Nanobody mutations against a Vibrionaceae tail fiber assembly protein

The target is a tail fiber assembly protein from Vibrionaceae, or possibly one domain of it. The site is a helical face and a neighboring loop, and the binder is a nanobody. All structures and binding effects here are computed, and none has been checked by experiment.

Target sequence: MNSQLVSFFLNGVQHINVSIDKLDDYELDSQRKDALINGVVWEPVRLKRDRLIRDTDWTQMPDAPLTVEQKAEFLAYRQTLRDIPQTYDNPDDIVWPTKPSLPTK

Starting nanobody: EVQLVESGGGLVQPGGSLRLSCAASDYTFGNMLFGWYRQAPGKGREFVAAIVGVGGTLYADSVKGRFTISRDNSKNTVYLQMNSLRAEDTAVYYCAALNLVPGRTRYWGQGTQVTVSS

The two are predicted to dock like this:
Amino acid sequence: MNSQLVSFFLNGVQHINVSIDKLDDYELDSQRKDALINGVVWEPVRLKRDRLIRDTDWTQMPDAPLTVEQKAEFLAYRQTLRDIPQTYDNPDDIVWPTKPSLPTK
Amino acid sequence: EVQLVESGGGLVQPGGSLRLSCAASDYTFGNMLFGWYRQAPGKGREFVAAIVGVGGTLYADSVKGRFTISRDNSKNTVYLQMNSLRAEDTAVYYCAALNLVPGRTRYWGQGTQVTVSS
Repeated sequence: MNSQLVSFFLNGVQHINVSIDKLDDYELDSQRKDALINGVVWEPVRLKRDRLIRDTDWTQMPDAPLTVEQKAEFLAYRQTLRDIPQTYDNPDDIVWPTKPSLPTK
Repeated sequence: EVQLVESGGGLVQPGGSLRLSCAASDYTFGNMLFGWYRQAPGKGREFVAAIVGVGGTLYADSVKGRFTISRDNSKNTVYLQMNSLRAEDTAVYYCAALNLVPGRTRYWGQGTQVTVSS
């Protein structure tokens, strides 16, 4: 079970590392509860996206050993990654793009 | 899903110009890369140009400076403006779209013939 934890103030008391499964135990309105959940469920998405973009930074160097067509494919891959938060409302629906193939010999 | 229809091919003299159009049936978020390829008789399909996002354009060296790829999102259309045409540009030109989600799916148009001859 992936433990997803949030911290928040309620009635002047700070609650630290509360599981999102337990948020119904607190007197939080539904809007605030949703904001806490969305903040936590999107964090792994941002981390993965940033890693995948970073792993392809070498393709953007002028001397990268890529054809022009391959450079275009990596540009498209990186743009698709950047647009994920605008493309999906629910992180569970994300279909991650496939990284372009490297040249075969 | 994505259907691509090319138009604008024809017969033109060396030094002439043509503008190719590619109408796309679906501009989804996953269709970030559009491109033009060409295939001369007896040869493999060759990359010509690609457009990514709002202005990321890339060209094969053989066409750089002569061809311009562009897009009009309001018409779901990609263009290839071909200037200073040469006999070696004679080929069937194909529009392509690469959808990276799900997986990597490439869609091709049926092609439009460009012939550069005296």

Numbering is sequential along each chain, without an antibody scheme. At the start, nanobody framework residues Tyr37 and Phe47 meet the target helix around Val68 and Glu69, CDR1 and CDR2 lie along it, and CDR3 spans the helix and the target's Val95 to Thr98. Each variant is made from, and compared with, the best so far, called the working design. All mutations are in the nanobody.

Q: What does p.Leu33Arg do?

A: It is predicted to destabilize the complex greatly. Leu33 in CDR1 packs against target Ala72, Glu73 and Ala76, whereas the arginine variant has no reliable pose. Despite the nearby glutamate, a long, charged side chain probably fits poorly against two small nonpolar residues.

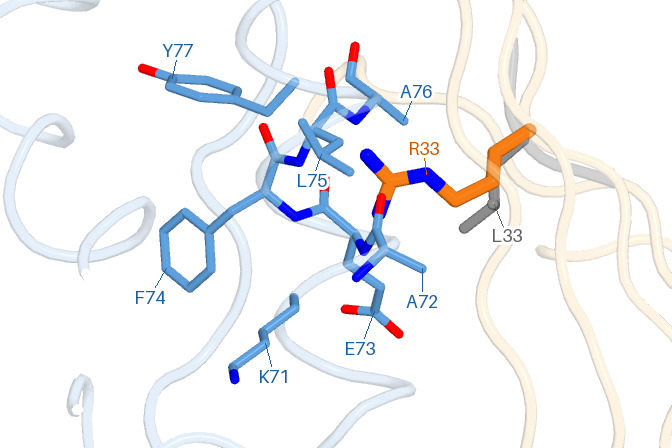
p.Leu33Arg laid onto the earlier pose near target Ala72, Glu73 and Ala76, with the old side chain gray, the new one orange and target residues blue. Each close-up shows one of several predicted models, with close polar atoms joined by dashes; the text follows the consensus of the predictions, so the two can differ.

Q: How does p.Leu100Tyr + p.Val101Pro + p.Arg106Thr fare?

A: It is far less likely to bind, by the model, and cannot be placed with confidence. In the working design's CDR3, Leu100 rests on target Ala76 and Tyr77 and makes a backbone hydrogen bond with Thr98. Nanobody Val101 covers target Val95 and Pro97, and Arg106 pairs with target Glu73. Added bulk, a stiffer backbone or the lost charge could each be responsible.

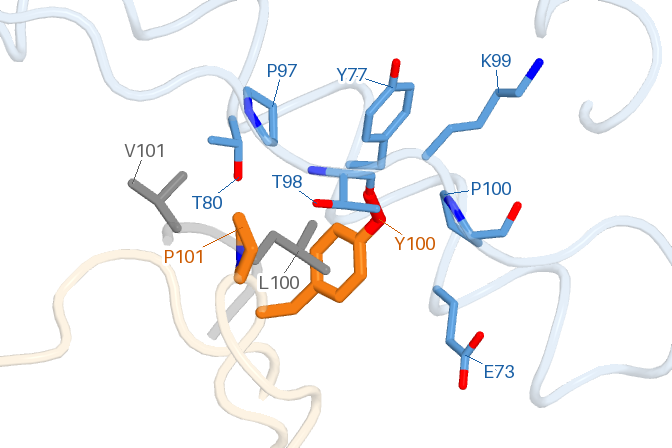
p.Leu100Tyr and p.Val101Pro near target Tyr77, Pro97 and Thr98.

Q: What about p.Phe29Ile + p.Leu100Phe + p.Arg106Ser?

A: This variant underperforms in silico. Nanobody Phe100 keeps the backbone bond to target Thr98 and the contact with Ala76, but trades Tyr77 for Glu73. Ser106 makes no lasting contact, nor does either residue at CDR1 position 29. Nanobody Pro102 gains target Val95 and Pro97, yet Leu98 and Arg104 both let go of target Glu73. Losing the salt bridges there plausibly outweighs the new packing.

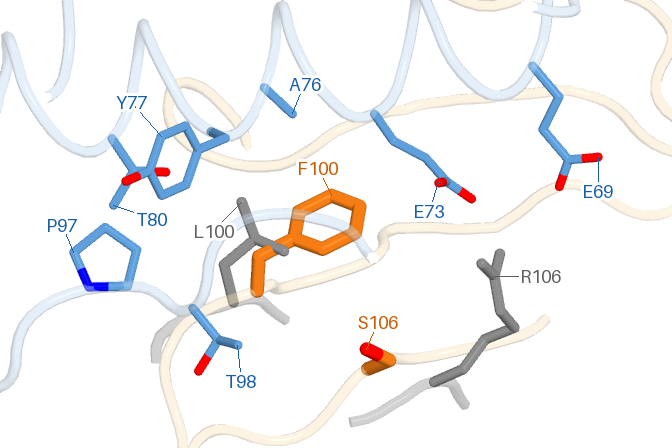
p.Leu100Phe and p.Arg106Ser near target Glu73, Ala76 and Tyr77.

Q: What follows from p.Phe29Leu + p.Val52Gln + p.Tyr59Leu?

A: The result is a poorer predicted binder. In CDR2, Val52 packs on target Leu75 and Ala76, while the polar Gln52 retains only Ala76. Nanobody position 29 still lacks a steady partner, position 59 still just grazes target Val68, and Val54 picks up target Gln79. Weaker hydrophobic packing at 52 is a possible cause, though it is not isolated.

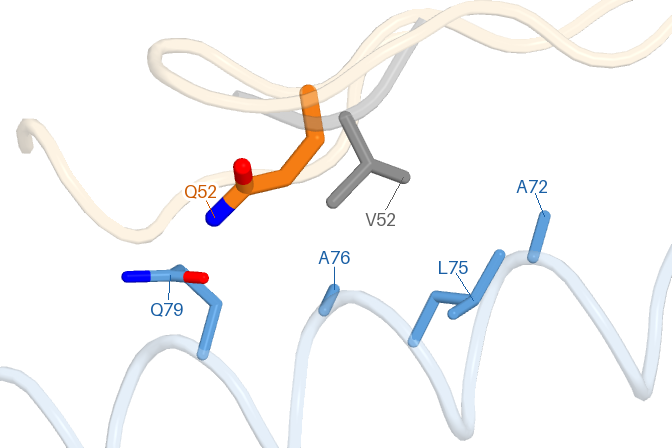
p.Val52Gln near target Leu75 and Ala76.

Q: Does p.Gly30Ser matter?

A: Predicted binding is essentially unchanged. Neither glycine nor serine at this CDR1 position holds a contact with the target, so the added hydroxyl apparently has little to act on. Gly30 stays.

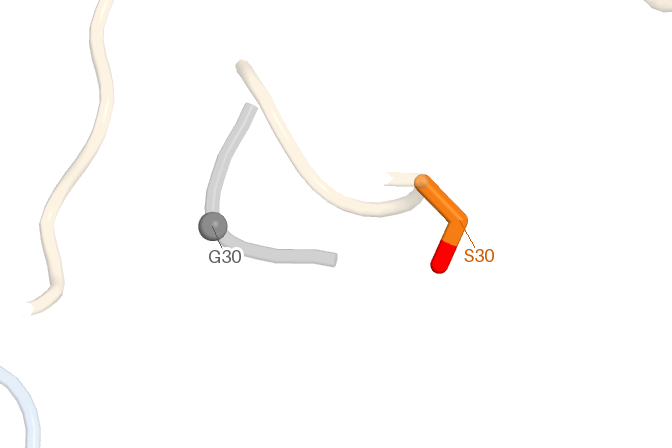
p.Gly30Ser with the old binder laid onto the new pose and no target residue close enough to draw.

Q: What happens with p.Leu98Tyr + p.Pro102Leu + p.Arg106Thr?

A: The variant underperforms badly in silico, with no dependable pose. In the working design's CDR3, Leu98 packs against target Glu73, Arg106 forms a salt bridge with it, and Pro102 only brushes target Val95. A bulky ring and a missing charge may together spoil the fit around the glutamate, and replacing proline may reshape the loop.

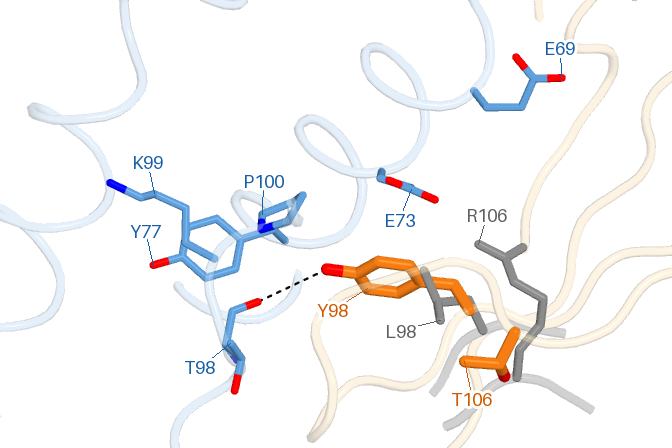
p.Leu98Tyr and p.Arg106Thr near target Glu69, Glu73 and Tyr77.

Q: How does p.Phe29His + p.Val52Phe + p.Arg106Tyr compare?

A: By the model, it is less likely to bind, and its placement is uncertain. Nanobody Phe29 has no steady contact to lose. Phenylalanine may be too large for the place Val52 fills against target Leu75 and Ala76, and tyrosine cannot reproduce the salt bridge from Arg106 to target Glu73. These effects cannot be separated.

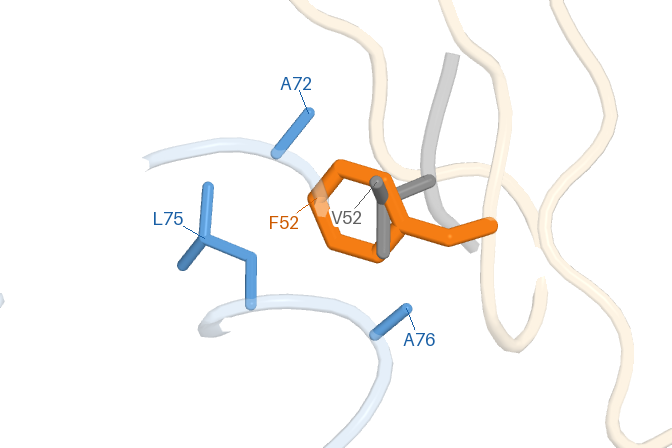
p.Val52Phe near target Ala72, Leu75 and Ala76.

Q: What is the effect of p.Arg104Tyr?

A: It is predicted to stabilize the complex and gives the new working design. Arg104 in CDR3 forms a salt bridge with target Glu73 and leans on Thr98. Tyr104 instead both hydrogen bonds to Glu73 and packs against it, while the backbone of nanobody Gly103 gains a hydrogen bond to target Thr98. With Arg106 still supplying a charge, the ring and hydroxyl seem more useful than a second arginine.

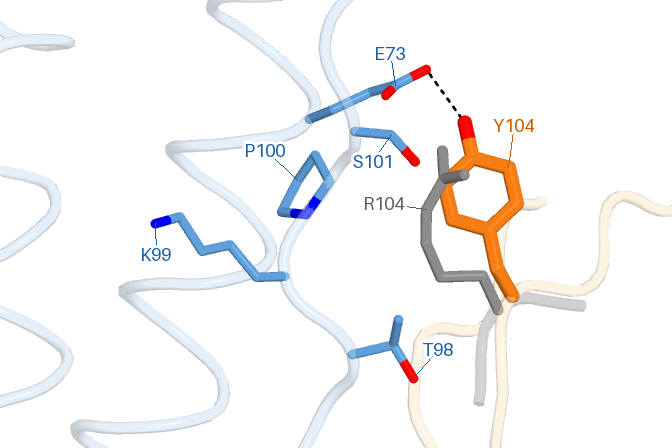
p.Arg104Tyr near target Glu73 and Thr98.

Q: What does p.Asn31Ile + p.Met32Val + p.Val101Ile bring?

A: It performs about the same in silico and is not kept. In CDR1, Ile31 loses the asparagine's contact with target Thr80, while Val32 reaches target Ala76, which methionine does not. In CDR3, Ile101 adds target Thr80 to Val95 and Pro97, and Leu100 and Tyr104 gain packing on target Pro97 and Thr98, respectively. These extra contacts bring no clear predicted benefit.

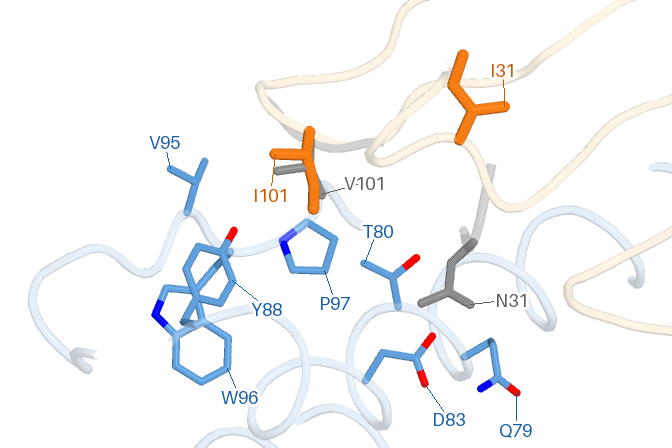
p.Val101Ile and p.Asn31Ile near target Thr80, Val95 and Pro97.

Q: How does p.Ala50Pro + p.Tyr59Glu + p.Tyr104Arg turn out?

A: It is a much poorer predicted binder, lacking a trustworthy pose. In CDR2, Ala50 and Tyr59 lie lightly against target Ala72 and Val68. Proline could distort the strand, and glutamate puts a charge by a nonpolar residue. Restoring Arg104 gives up the tyrosine's hold on target Glu73, but earlier designs dock with that arginine, so the CDR2 mutations probably contribute.

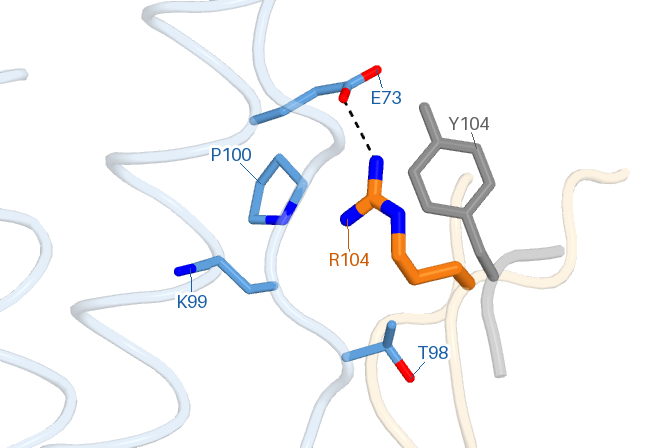
p.Tyr104Arg near target Glu73 and Thr98.

Q: What comes of p.Leu58Met?

A: The predicted stability of the complex hardly moves. Methionine at this CDR2 position covers the same target residues as leucine: Val68, Lys71, Ala72 and Leu75. The patch appears to accept either flexible hydrophobic side chain, and Leu58 is retained.

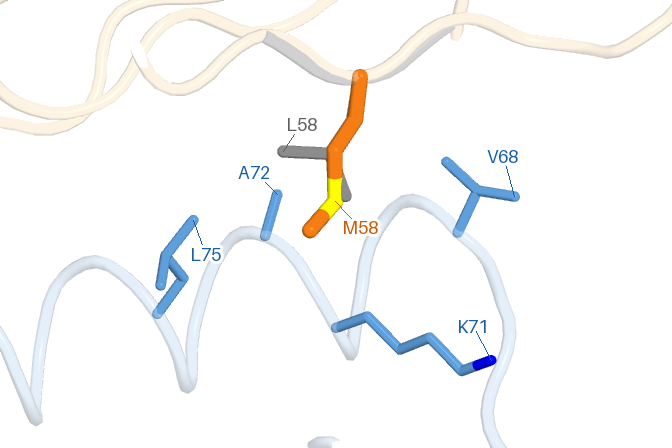
p.Leu58Met near target Val68, Lys71, Ala72 and Leu75.

Q: What does the model make of p.Gly56Asn + p.Pro102Gly + p.Arg106Lys?

A: This variant outperforms in silico and becomes the working design. Asn56 in CDR2 reaches target Leu75, where glycine has no steady contact. In CDR3, Lys106 preserves the salt bridges that arginine by now makes with both target Glu69 and Glu73. Gly102 skims target Val95, Trp96 and Thr98, whereas proline skims only Val95. Nanobody Leu100 gains a backbone hydrogen bond to target Thr98, though Val101 loses target Pro97. A more flexible CDR3 may settle better, but no single mutation can be credited.

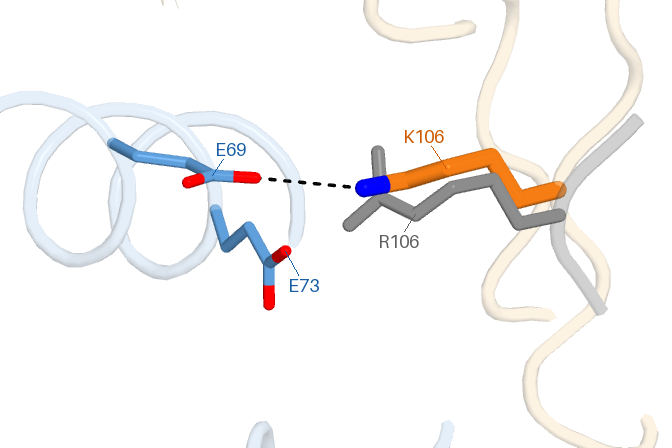
p.Arg106Lys near target Glu69 and Glu73.

Q: What does p.Val101Ile do alone?

A: It leaves predicted binding about level and is set aside. Both side chains at this CDR3 position pack on target Val95, and the extra carbon finds no new partner.

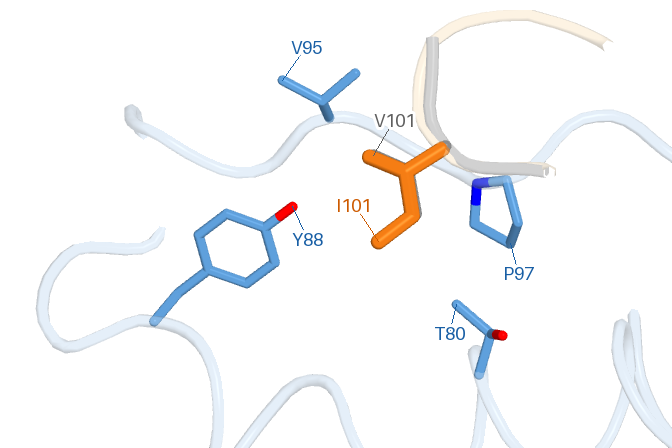
p.Val101Ile near target Thr80, Val95 and Pro97.

Q: And p.Met32Val alone?

A: The variant is about as likely to bind, by the model. Val32 in CDR1 touches target Ala76, where methionine has no lasting contact, but this small addition seems insufficient and is not adopted.

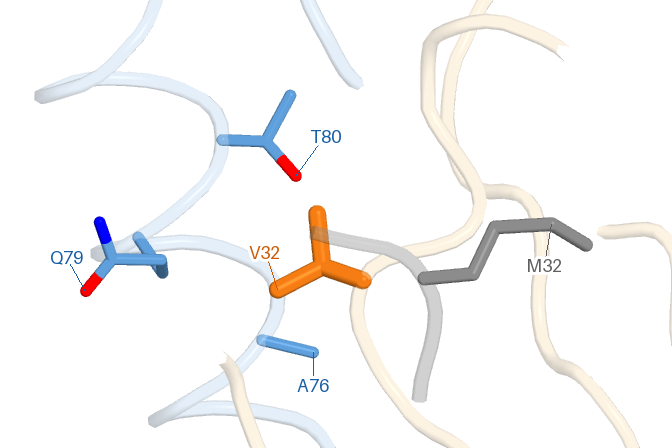
p.Met32Val near target Ala76, Gln79 and Thr80.

Q: How does p.Asn31Ile + p.Met32Val + p.Val101Ile fare on the current working design?

A: Here it yields a better predicted binder, and all three mutations are carried forward. Nanobody Ile31 gives up the asparagine's faint contacts with target Gln79, Thr80 and Asp83. Val32 packs on target Ala76 and Gln79, Ile101 adds target Thr80 to Val95, and Phe29 reaches target Thr87. The nanobody may now lie more snugly along the helix. Since this trio is neutral on the earlier design, its value seems to depend on the surrounding sequence.

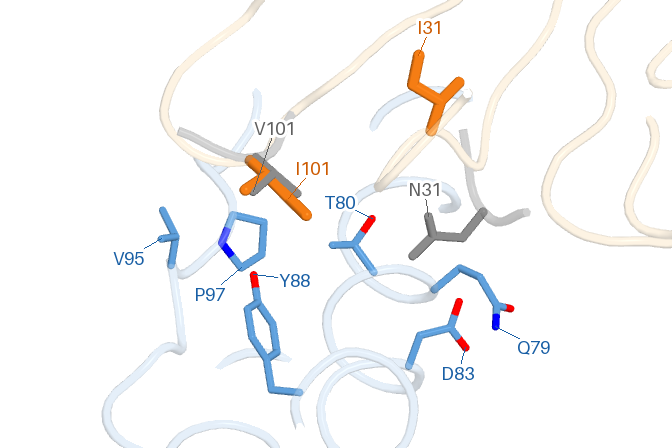
p.Val101Ile and p.Asn31Ile near target Gln79, Thr80, Asp83 and Val95.

Q: What results from p.Val32Met + p.Ile101Val + p.Lys106Arg?

A: The two designs are comparable in silico, so the working design stands. Nanobody Met32 keeps target Ala76 and Gln79 and adds Thr80, just as Val101 loses Thr80 and keeps Val95. Arg106 bridges the same two target glutamates as lysine. This tolerance hints that Ile31 matters to the preceding gain, although it is never tested alone and makes no steady contact to explain such a role.

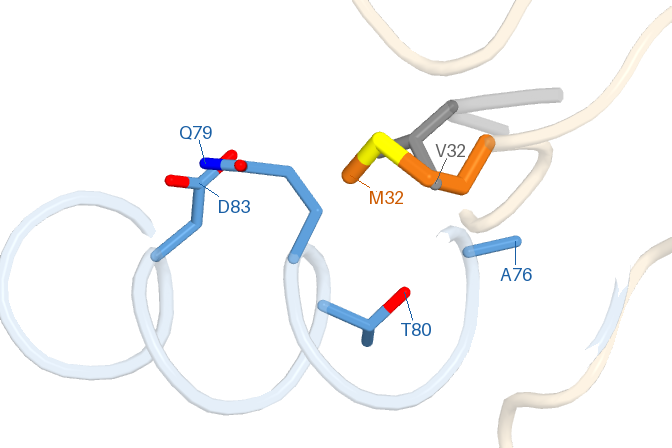
p.Val32Met near target Ala76, Gln79 and Thr80.

Q: What does p.Leu33Met change?

A: It makes no appreciable difference to predicted binding and is not taken up. Met33 in CDR1 packs on target Ala72, Glu73 and Ala76 as leucine does, while contact with target Leu75 passes from nanobody Leu58 to Asn56. Set beside the arginine variant, this suggests that position 33 tolerates a long side chain if it is nonpolar.

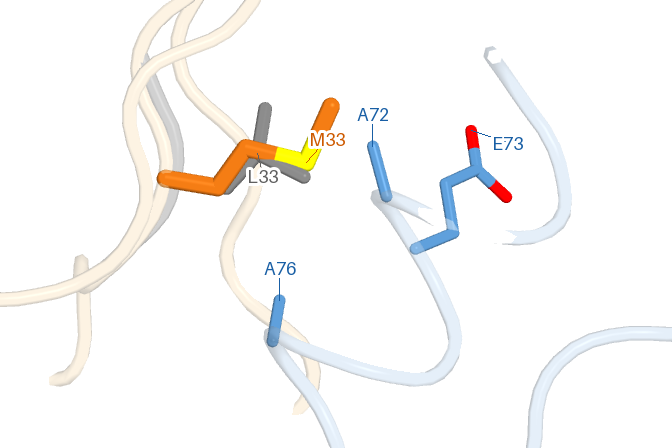
p.Leu33Met near target Ala72, Glu73 and Ala76.

Q: Which design is best overall?

A: It carries p.Asn31Ile + p.Met32Val + p.Gly56Asn + p.Val101Ile + p.Pro102Gly + p.Arg104Tyr + p.Arg106Lys. It is a far better predicted binder than the start, with moderate confidence in the modeled interface.

Final nanobody: EVQLVESGGGLVQPGGSLRLSCAASDYTFGIVLFGWYRQAPGKGREFVAAIVGVGNTLYADSVKGRFTISRDNSKNTVYLQMNSLRAEDTAVYYCAALNLIGGYTKYWGQGTQVTVSS

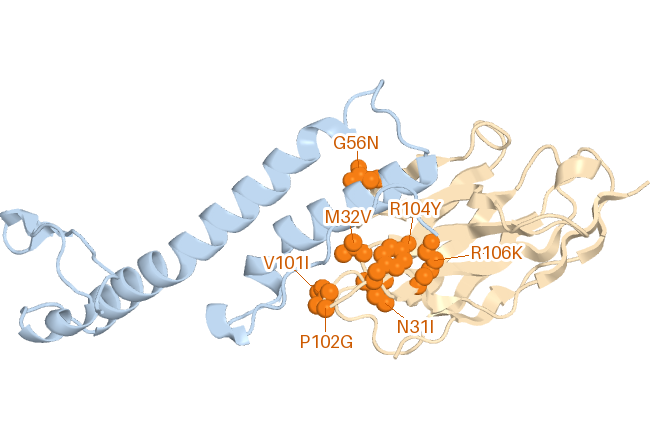
The final complex, with the target pale blue, the nanobody pale orange and side chains that differ from the start as orange spheres.

Q: What does this target want from a binder?

A: The predictions favor nonpolar cover along the target helix, especially Val68, Ala72, Leu75 and Ala76. On the nanobody, that means leucine or methionine at 33 and 58 and a compact valine at 52, with Phe47 and Val32 extending the contact. The target's glutamates suit polar partners: nanobody Tyr37 hydrogen bonds to Glu69, Tyr104 hydrogen bonds to and packs on Glu73 alongside Leu98, and lysine or arginine at 106 bridges both. At the target loop, the favored CDR3 offers backbone hydrogen bonds from Leu100 and Gly103 to target Thr98, and isoleucine or valine at 101 against target Val95.

The clearest thing to avoid is arginine at nanobody position 33. The predictions also disfavor variants with no positive charge at 106, aromatic rings at 98 or 100, glutamine or phenylalanine at 52, proline at 50 or 101, or glutamate at 59, though each of these is seen only alongside other mutations.